A phenylalanine on a helix of the terminase small subunit, the target here, stands between a pair of glutamines and a long stretch of nonpolar side chains. That stretch is the binding site, with lysines clustered toward one end and glutamates toward the other. All structures and binding outcomes described here come from computation, and none is a measurement.

The target sequence is: MTDIINDENLYAPKSELETIMLNDHEQLARDFVGLVFPRLINQFTEQAQFQIEAMKQIKAGARKGKDFAMEKELNAAQLKLKKVLSEEVMQKVMDSMVQLLKEALTPHELAYAIYQERITIKISGIAAQLETAFEEALGED

The starting design, a 67-residue minibinder, is: SEEEKEIILEFLKKLIEWAKENGYVKKVAVAAFRFAKENLGEEALEDLKEYFANDSEEIQEVIKKFA

Modelled complex:
Amino acid sequence: MTDIINDENLYAPKSELETIMLNDHEQLARDFVGLVFPRLINQFTEQAQFQIEAMKQIKAGARKGKDFAMEKELNAAQLKLKKVLSEEVMQKVMDSMVQLLKEALTPHELAYAIYQERITIKISGIAAQLETAFEEALGED
Amino acid sequence: SEEEKEIILEFLKKLIEWAKENGYVKKVAVAAFRFAKENLGEEALEDLKEYFANDSEEIQEVIKKFA
């Protein structure tokens, strides 16, 4: 088995796709969900937190009498966010996505999707690390 | 578990949105609609159809399959 990937390489067979495809269909779907799910959670969380903050500002400007309905709506939104972030619910969501992807994509399609998503995550992670490094360098003066 | 089904439905929508940007839209949407019908119920399937009602031709073809 020939290692072609360089400098960050811990394990790089003749073809990365061949290595990914050593896993069975179930494991491929789980690996893919594991790559995509953190980004989907972050998107959901950011959108929910933005909405919750907007609700808080509207409530703060509301007349008496109307704040009860707004408080219920705010509490429901916060509870939904808390439920989504629970380990039990997240596992059920992930399991559902795994079952769906096993039915939607062949092992080869999953392997290719995993390969593409690793590249996407790496690019996105590098951009985020650069922003953090700039902020730390500026803030540590 | 009605609350869990609603949360799962929200993430099915997000997975279809992911597929729109990364390929596999038709396959993922078909599987998501079938998953919703078989595991979440007809109301969840109708929610998906309504949510994507004005989306791409590929998704419109999927909606027709589950009419």

The binder's first helix lays I7, I8, F11, L15 and W18 along the nonpolar stretch, with F11 and K14 touching that phenylalanine, target F44. Its second helix brings Y24, K27, A31 and F35 against the target between S96 and E109. Each variant is built on and compared with the parent sequence, meaning the best design up to that point.

For binding to the target, E3→R + E4→Y is predicted to be harmful. In the parent sequence, these first-helix glutamates form salt bridges with target K83 and K92. Arginine instead puts a positive charge beside K83, while tyrosine rests against target V89 and K92 and hydrogen-bonds to E88. The new contacts apparently do not repay the lost charge pairing.

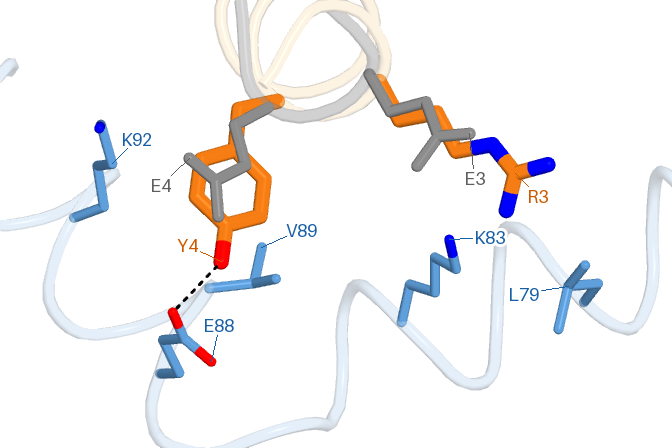
E3→R and E4→Y near target K83, E88 and K92, with old side chains in gray, new ones in orange and target residues in blue. Throughout, dashed lines are the polar contacts of just the one model drawn; the discussion ignores those that don't recur across predictions.

With I7→A + I8→L + F11→L, the binder is expected to hold the target about as tightly as the parent sequence does. Position 7 trades target V84 and V89 for F44, and position 11 keeps target L40 and I41 but loses F37, F44 and V93. Binder L8 adds target S96, and binder E10 reaches target F44. Such gains may offset the smaller side chains, but the edits are not kept.

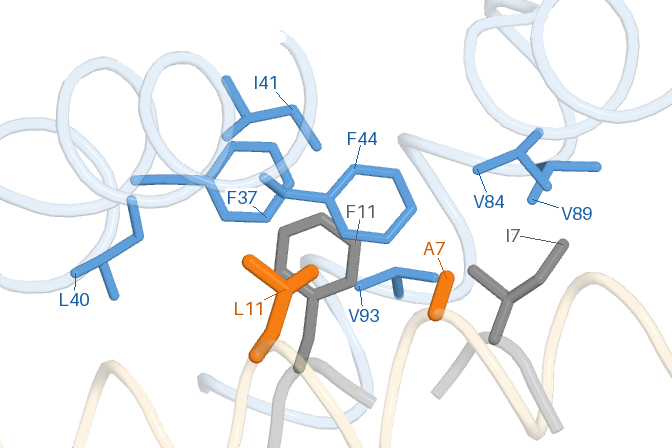
F11→L and I7→A among target F37, L40, I41, F44 and V84.

For the binder carrying Y24→F + V25→A, the modelled association with the target is favored over that of the parent sequence. On the second helix, position 24 lies against target L105 and E109 with or without its hydroxyl, and position 25 has no lasting contact in either form. Farther away, binder I7 gains target K80 and binder E10 gains target F44. The local contacts do not explain the improvement. Both edits carry forward.

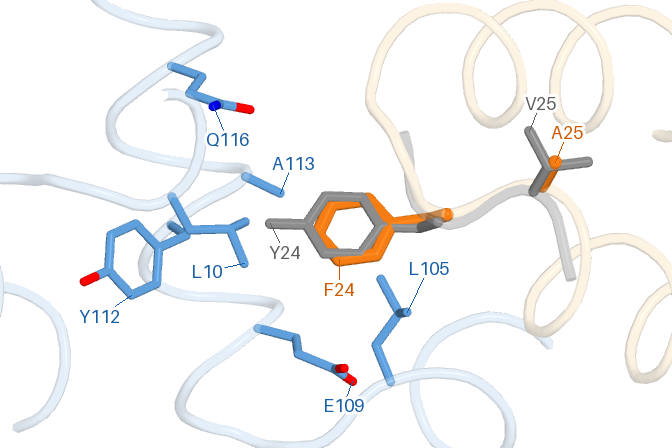
Y24→F and V25→A, shown with target L105, E109 and Y112.

The computed call on E6→I + I7→Q is strongly unfavorable. Binder E6 gives up a salt bridge with target K80, and isoleucine finds no steady partner. Glutamine at position 7 lies among target F44, V84, M90 and V93, nonpolar surroundings that probably suit an amide poorly. The salt bridge from binder E3 to target K83 also disappears.

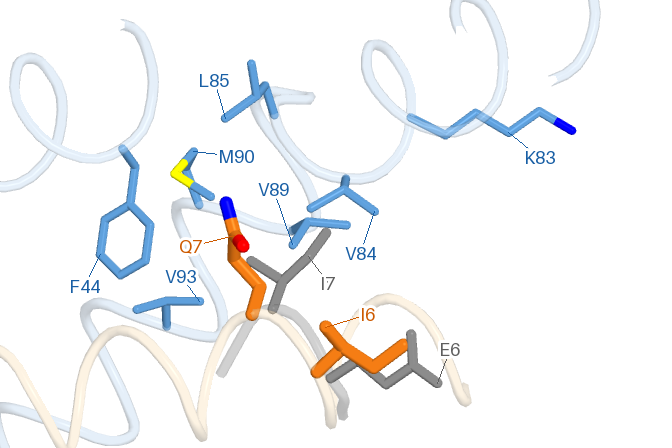
E6→I and I7→Q beside target F44, V84, M90 and V93.

For predicted binding, E4→A + K27→R is harmful. Alanine still touches target K92 but cannot pair with its charge. Arginine keeps the salt bridge to target E109 but loses the lysine's packing against L105 and E109. The binder also shifts on the target, and its F11 parts from target F37, so the cost may be spread across the interface.

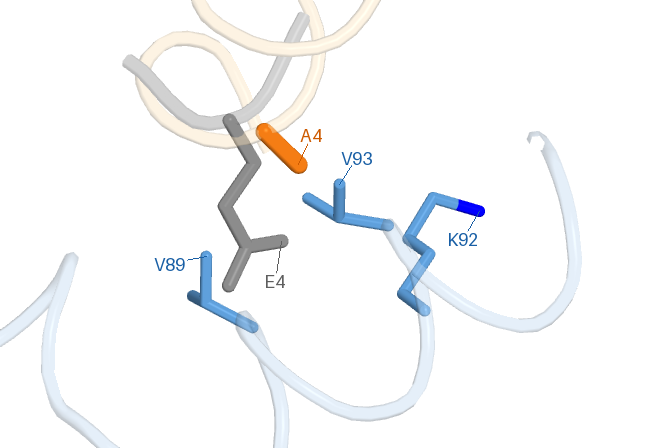
E4→A near target V89, K92 and V93, with the old binder laid onto the new pose.

With E3→I + L12→I + K14→L, the binder is predicted to grip the target more tightly. Position 3 exchanges its salt bridge to target K83 for packing against L79, K80 and K83. Position 12 goes from grazing target L100 to resting on it. Position 14 gives up a hydrogen bond to target Q47, keeps Q43 and F44, and adds L40. Broader nonpolar contact along the first helix is a plausible cause, though no single edit can be credited. All three enter the parent sequence.

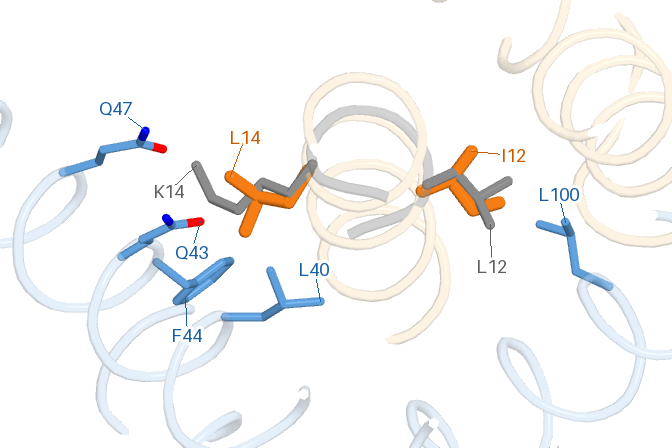
K14→L and L12→I with target L40, Q43, F44, Q47 and L100.

For the binder carrying F11→W + F24→W + N39→E, the computed association is heavily disfavored relative to the parent sequence. Binder W11 gains target M97 but loses F44 and V84, suggesting that the larger ring sits differently in the pocket. Binder W24 adds target Y112 and a hydrogen bond to E109, while position 39 loses a faint contact with target Q99. Any benefit from the additions appears to be outweighed.

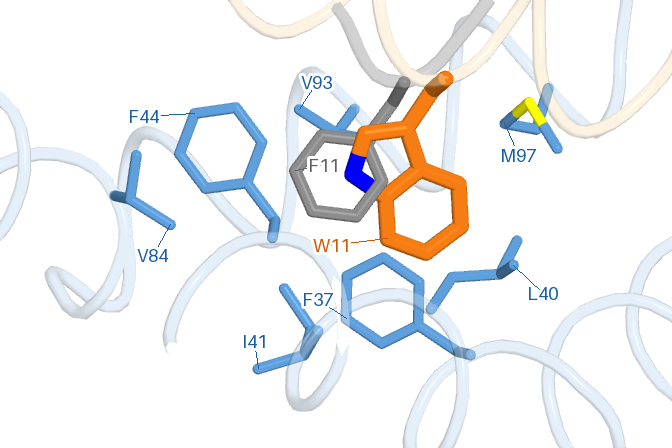
F11→W among target F37, L40, I41, F44, V84 and M97.

The prediction for E6→D + R34→K + F35→L is neutral. The shorter aspartate only brushes target K80, losing the salt bridge, whereas lysine at position 34 preserves the one to target E103. Leucine keeps target Q99 and L100 but leaves S96, and binder N39 gains a hydrogen bond to Q99. These conservative changes seem tolerable together, and the parent sequence stays.

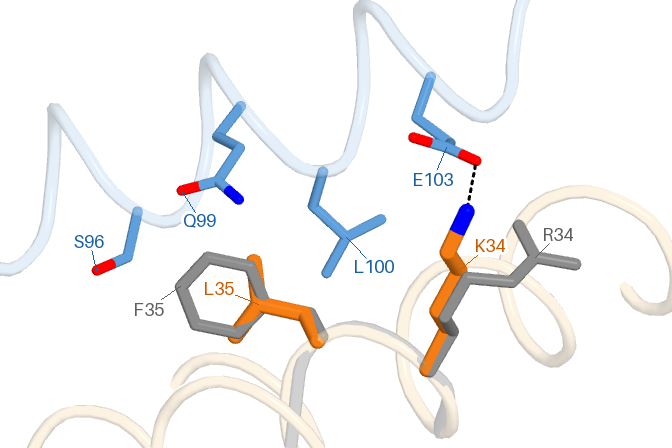
R34→K and F35→L facing target S96, Q99, L100 and E103.

For modelled binding, F24→Y + F33→M is inconsequential. The restored tyrosine meets target L105 and E109 as phenylalanine does, and position 33 stays off the interface. This cautions against crediting the earlier gain from Y24→F + V25→A to removal of the hydroxyl alone.

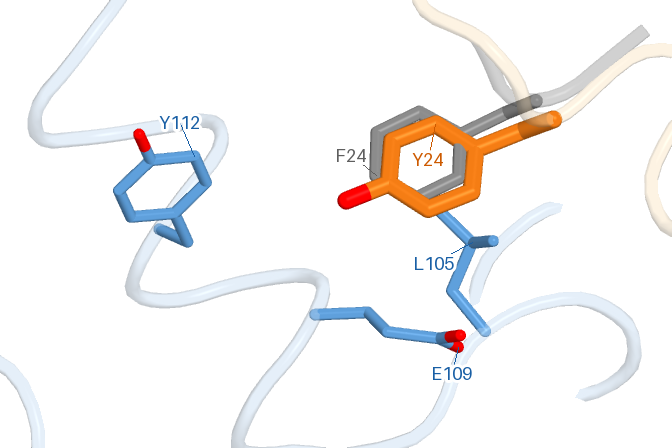
F24→Y beside target L105, E109 and Y112.

With E10→K + F11→Y + R34→N, the binder is expected to hold the target far more loosely. Lysine keeps target F44 and adds a hydrogen bond to Q47, while asparagine abandons the salt bridge to target E103. Tyrosine retains the neighbors of binder F11 but brings a hydroxyl into their nonpolar pocket, a possible penalty. Nearby, binder I7 loses target F44 and binder L14 loses target L40.

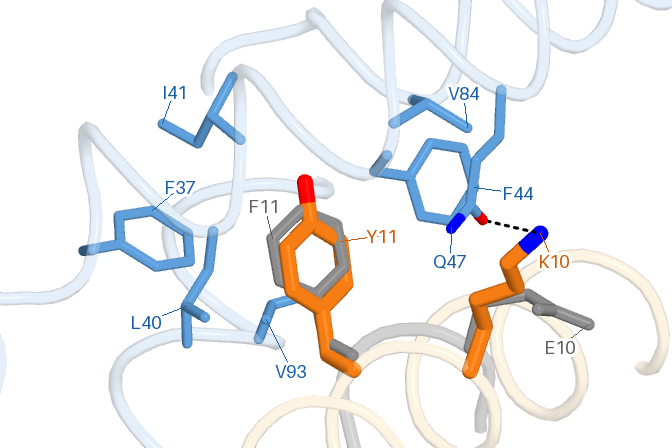
E10→K and F11→Y with target F37, I41, F44, Q47 and V93.

For the binder carrying R34→M + F35→L, the predicted association is on par with that of the parent sequence. Methionine makes no lasting contact, so the salt bridge to target E103 is gone, and leucine again keeps target Q99 and L100 without S96. That bridge looks dispensable, which points toward the first-helix edits as the trouble in the preceding variant.

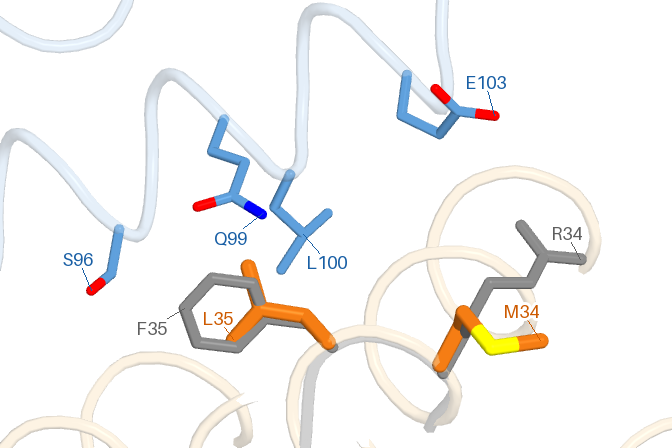
R34→M and F35→L opposite target S96, Q99, L100 and E103.

The modelled verdict on F11→I + W18→G + K27→V is strongly unfavorable. The variant cannot be placed reliably on the target, so its contacts are unknown. In the parent sequence, F11 fills the pocket, W18 lies against target F32 and A113, and K27 pairs with target E109. Changing all three probably removes support at separate points, and glycine may also loosen the first helix.

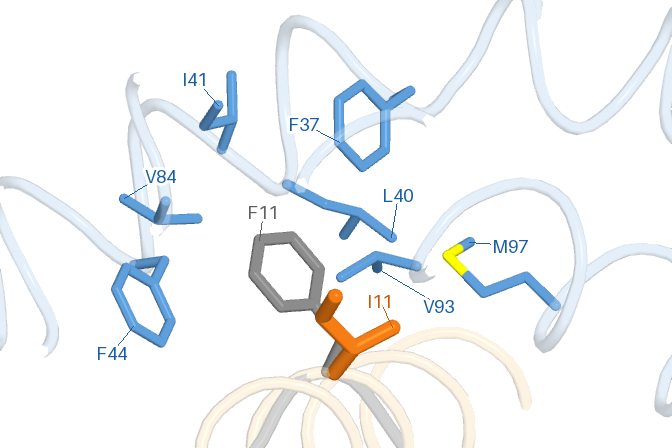
F11→I near target F37, L40, I41 and F44, with the variant laid onto the earlier design's pose.

For binding to the target, F11→Y + K27→F + A32→I is computed to be very harmful. Again no trustworthy arrangement emerges, leaving only the old contacts to reason from. The edits add a hydroxyl to the pocket residue, remove the charge that pairs with target E109, and enlarge a small side chain facing target L100. Any of these could contribute.

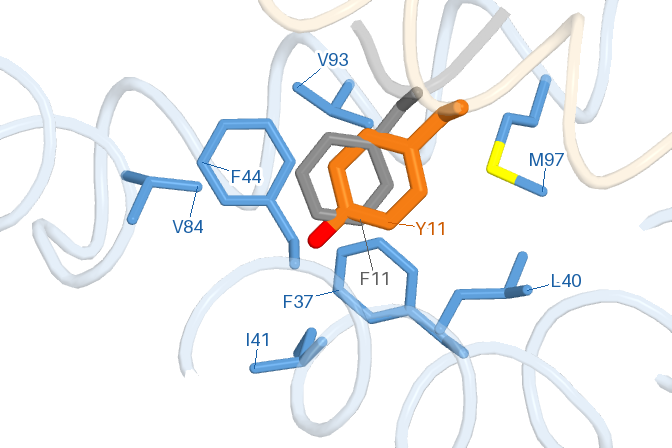
F11→Y shown with target F37, L40, I41, F44 and V93.

With E10→P + F35→I, the binder is predicted to attach more loosely. Proline still touches target F44, and isoleucine keeps target Q99 and L100, as the tolerated leucine does. Proline lacks the backbone hydrogen a helix needs, so distortion of the first helix is a reasonable suspicion. In keeping with that, binder I3, E4 and I7 lose target L79, V89 and K83, respectively.

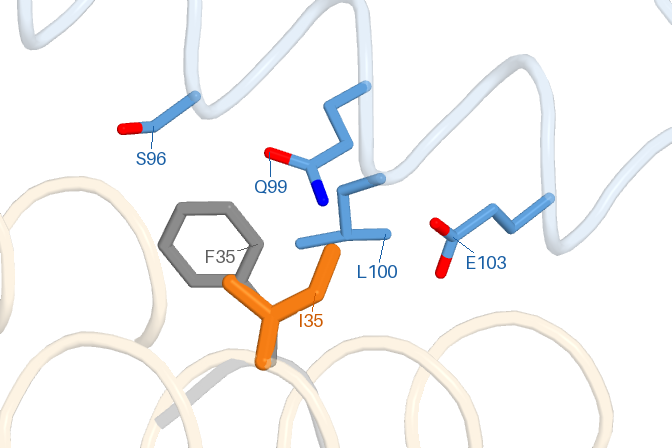
F35→I next to target S96, Q99 and L100.

For the binder carrying E6→D + F11→L + A32→F, the modelled association is strongly disfavored. Aspartate again loses the salt bridge to target K80. Leucine gains target M97 but leaves F44, V84 and V93. Binder F32 reaches target L100 and L101, while binder L15 loses L100. Since E6→D and F11→L each appear in a neutral variant, crowding at position 32, or the combination, is a likelier cause than either of them alone.

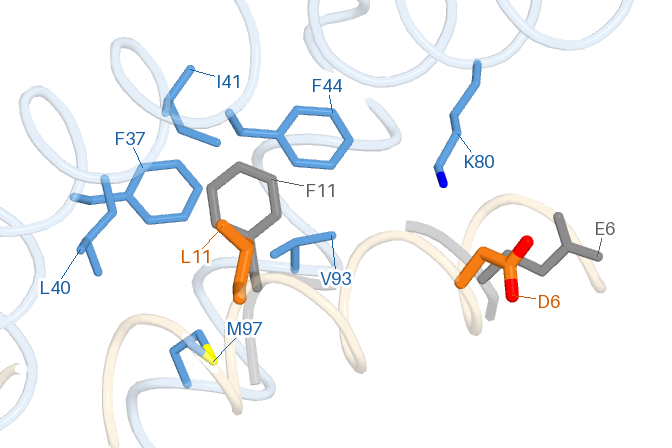
F11→L and E6→D with target F37, L40, I41, K80 and M97.

The computed call on K20→E + A32→G + E38→D is neutral. Binder positions 20 and 38 have no steady partner on the target before or after, and glycine retains only a glancing contact with target L100. The packing that alanine supplies at position 32 therefore seems to contribute little.

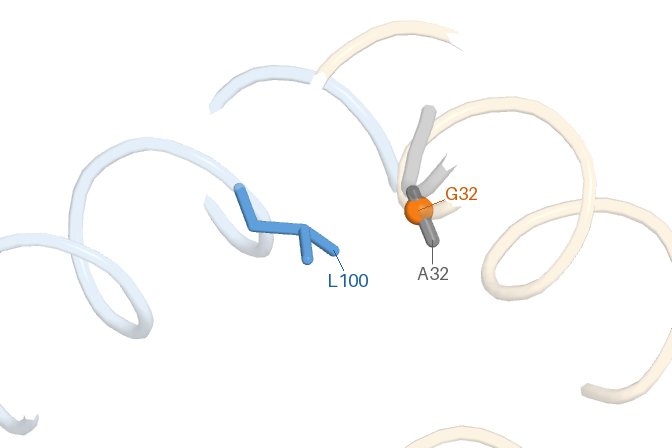
A32→G beside target L100.

For predicted binding, I3→L + I12→F makes little difference. Leucine meets target L79, K80 and K83 just as isoleucine does. Phenylalanine extends from target L100 to S96 and M97, but binder F35 loses target L100 and binder V28 loses target L105. The gains and losses may cancel, and the parent sequence is retained.

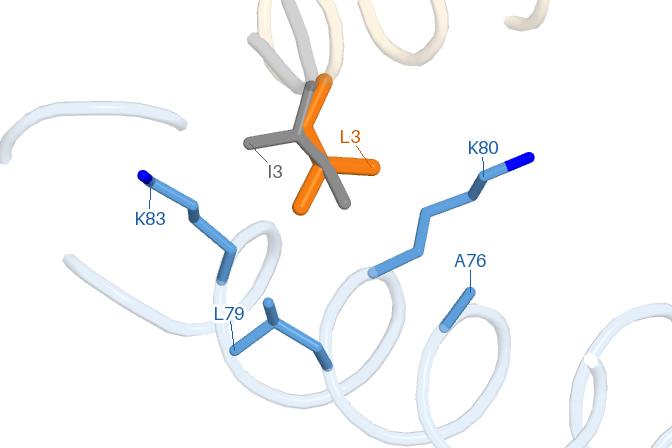
I3→L among target A76, L79, K80 and K83.

With F11→R + A31→V, the binder is expected to hold the target less tightly. Arginine keeps target F37, I41 and V93 and adds M97, but loses L40, F44 and V84. Valine has the same neighbors as alanine, target L100, E103 and A104. A charge in the nonpolar pocket is the more evident liability, although the two edits are not tested apart.

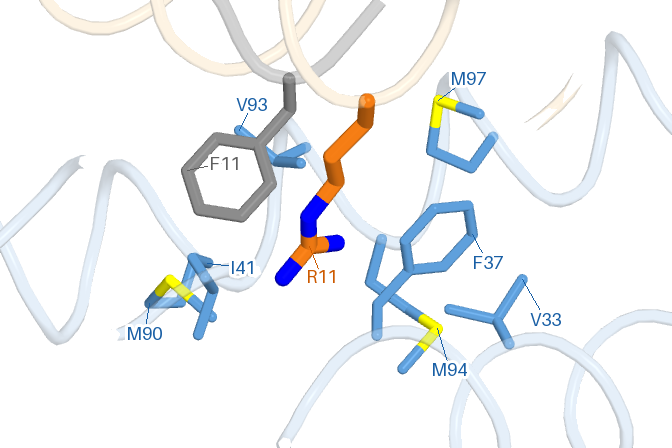
F11→R among target F37, I41, V93 and M97.

The best design overall carries E3→I + L12→I + K14→L + Y24→F + V25→A. It is predicted to bind far better than the starting design, and its interface is modelled with confidence.

Its sequence is: SEIEKEIILEFIKLLIEWAKENGFAKKVAVAAFRFAKENLGEEALEDLKEYFANDSEEIQEVIKKFA

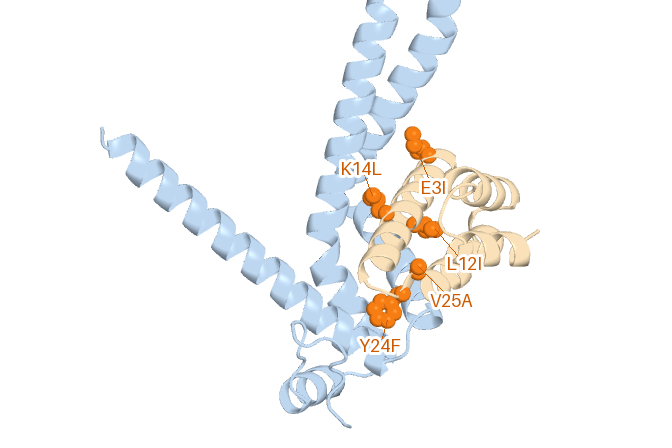
The whole final complex, with the target in pale blue, the binder in pale orange and side chains that differ from the start as orange spheres.

The predictions favor a binder whose first helix presents a continuous nonpolar face. At its center, F11 sits among target F37, L40, I41, F44, V84 and V93, supported by binder I7, I8, L15 and W18. Aliphatic side chains at positions 3, 12 and 14 extend that face and are favored as a group. Every variant that replaces F11 fares worse except one with leucine, though all carry other edits, so phenylalanine is the best-supported choice.

On the second helix, the predictions favor phenylalanine or tyrosine at position 24 against target L105, lysine at 27 beside target E109, small residues at 31 and 32, and phenylalanine or leucine at 35 over target L100. Binder E4 seems worth keeping opposite target K92, whereas the salt bridges from binder positions 6 and 34 appear optional. The features to avoid, each inferred from combined edits, are a positive charge facing target K83, a polar side chain at position 7, a hydroxyl, charge or larger ring at 11, bulk at 32, and proline or glycine within the first helix.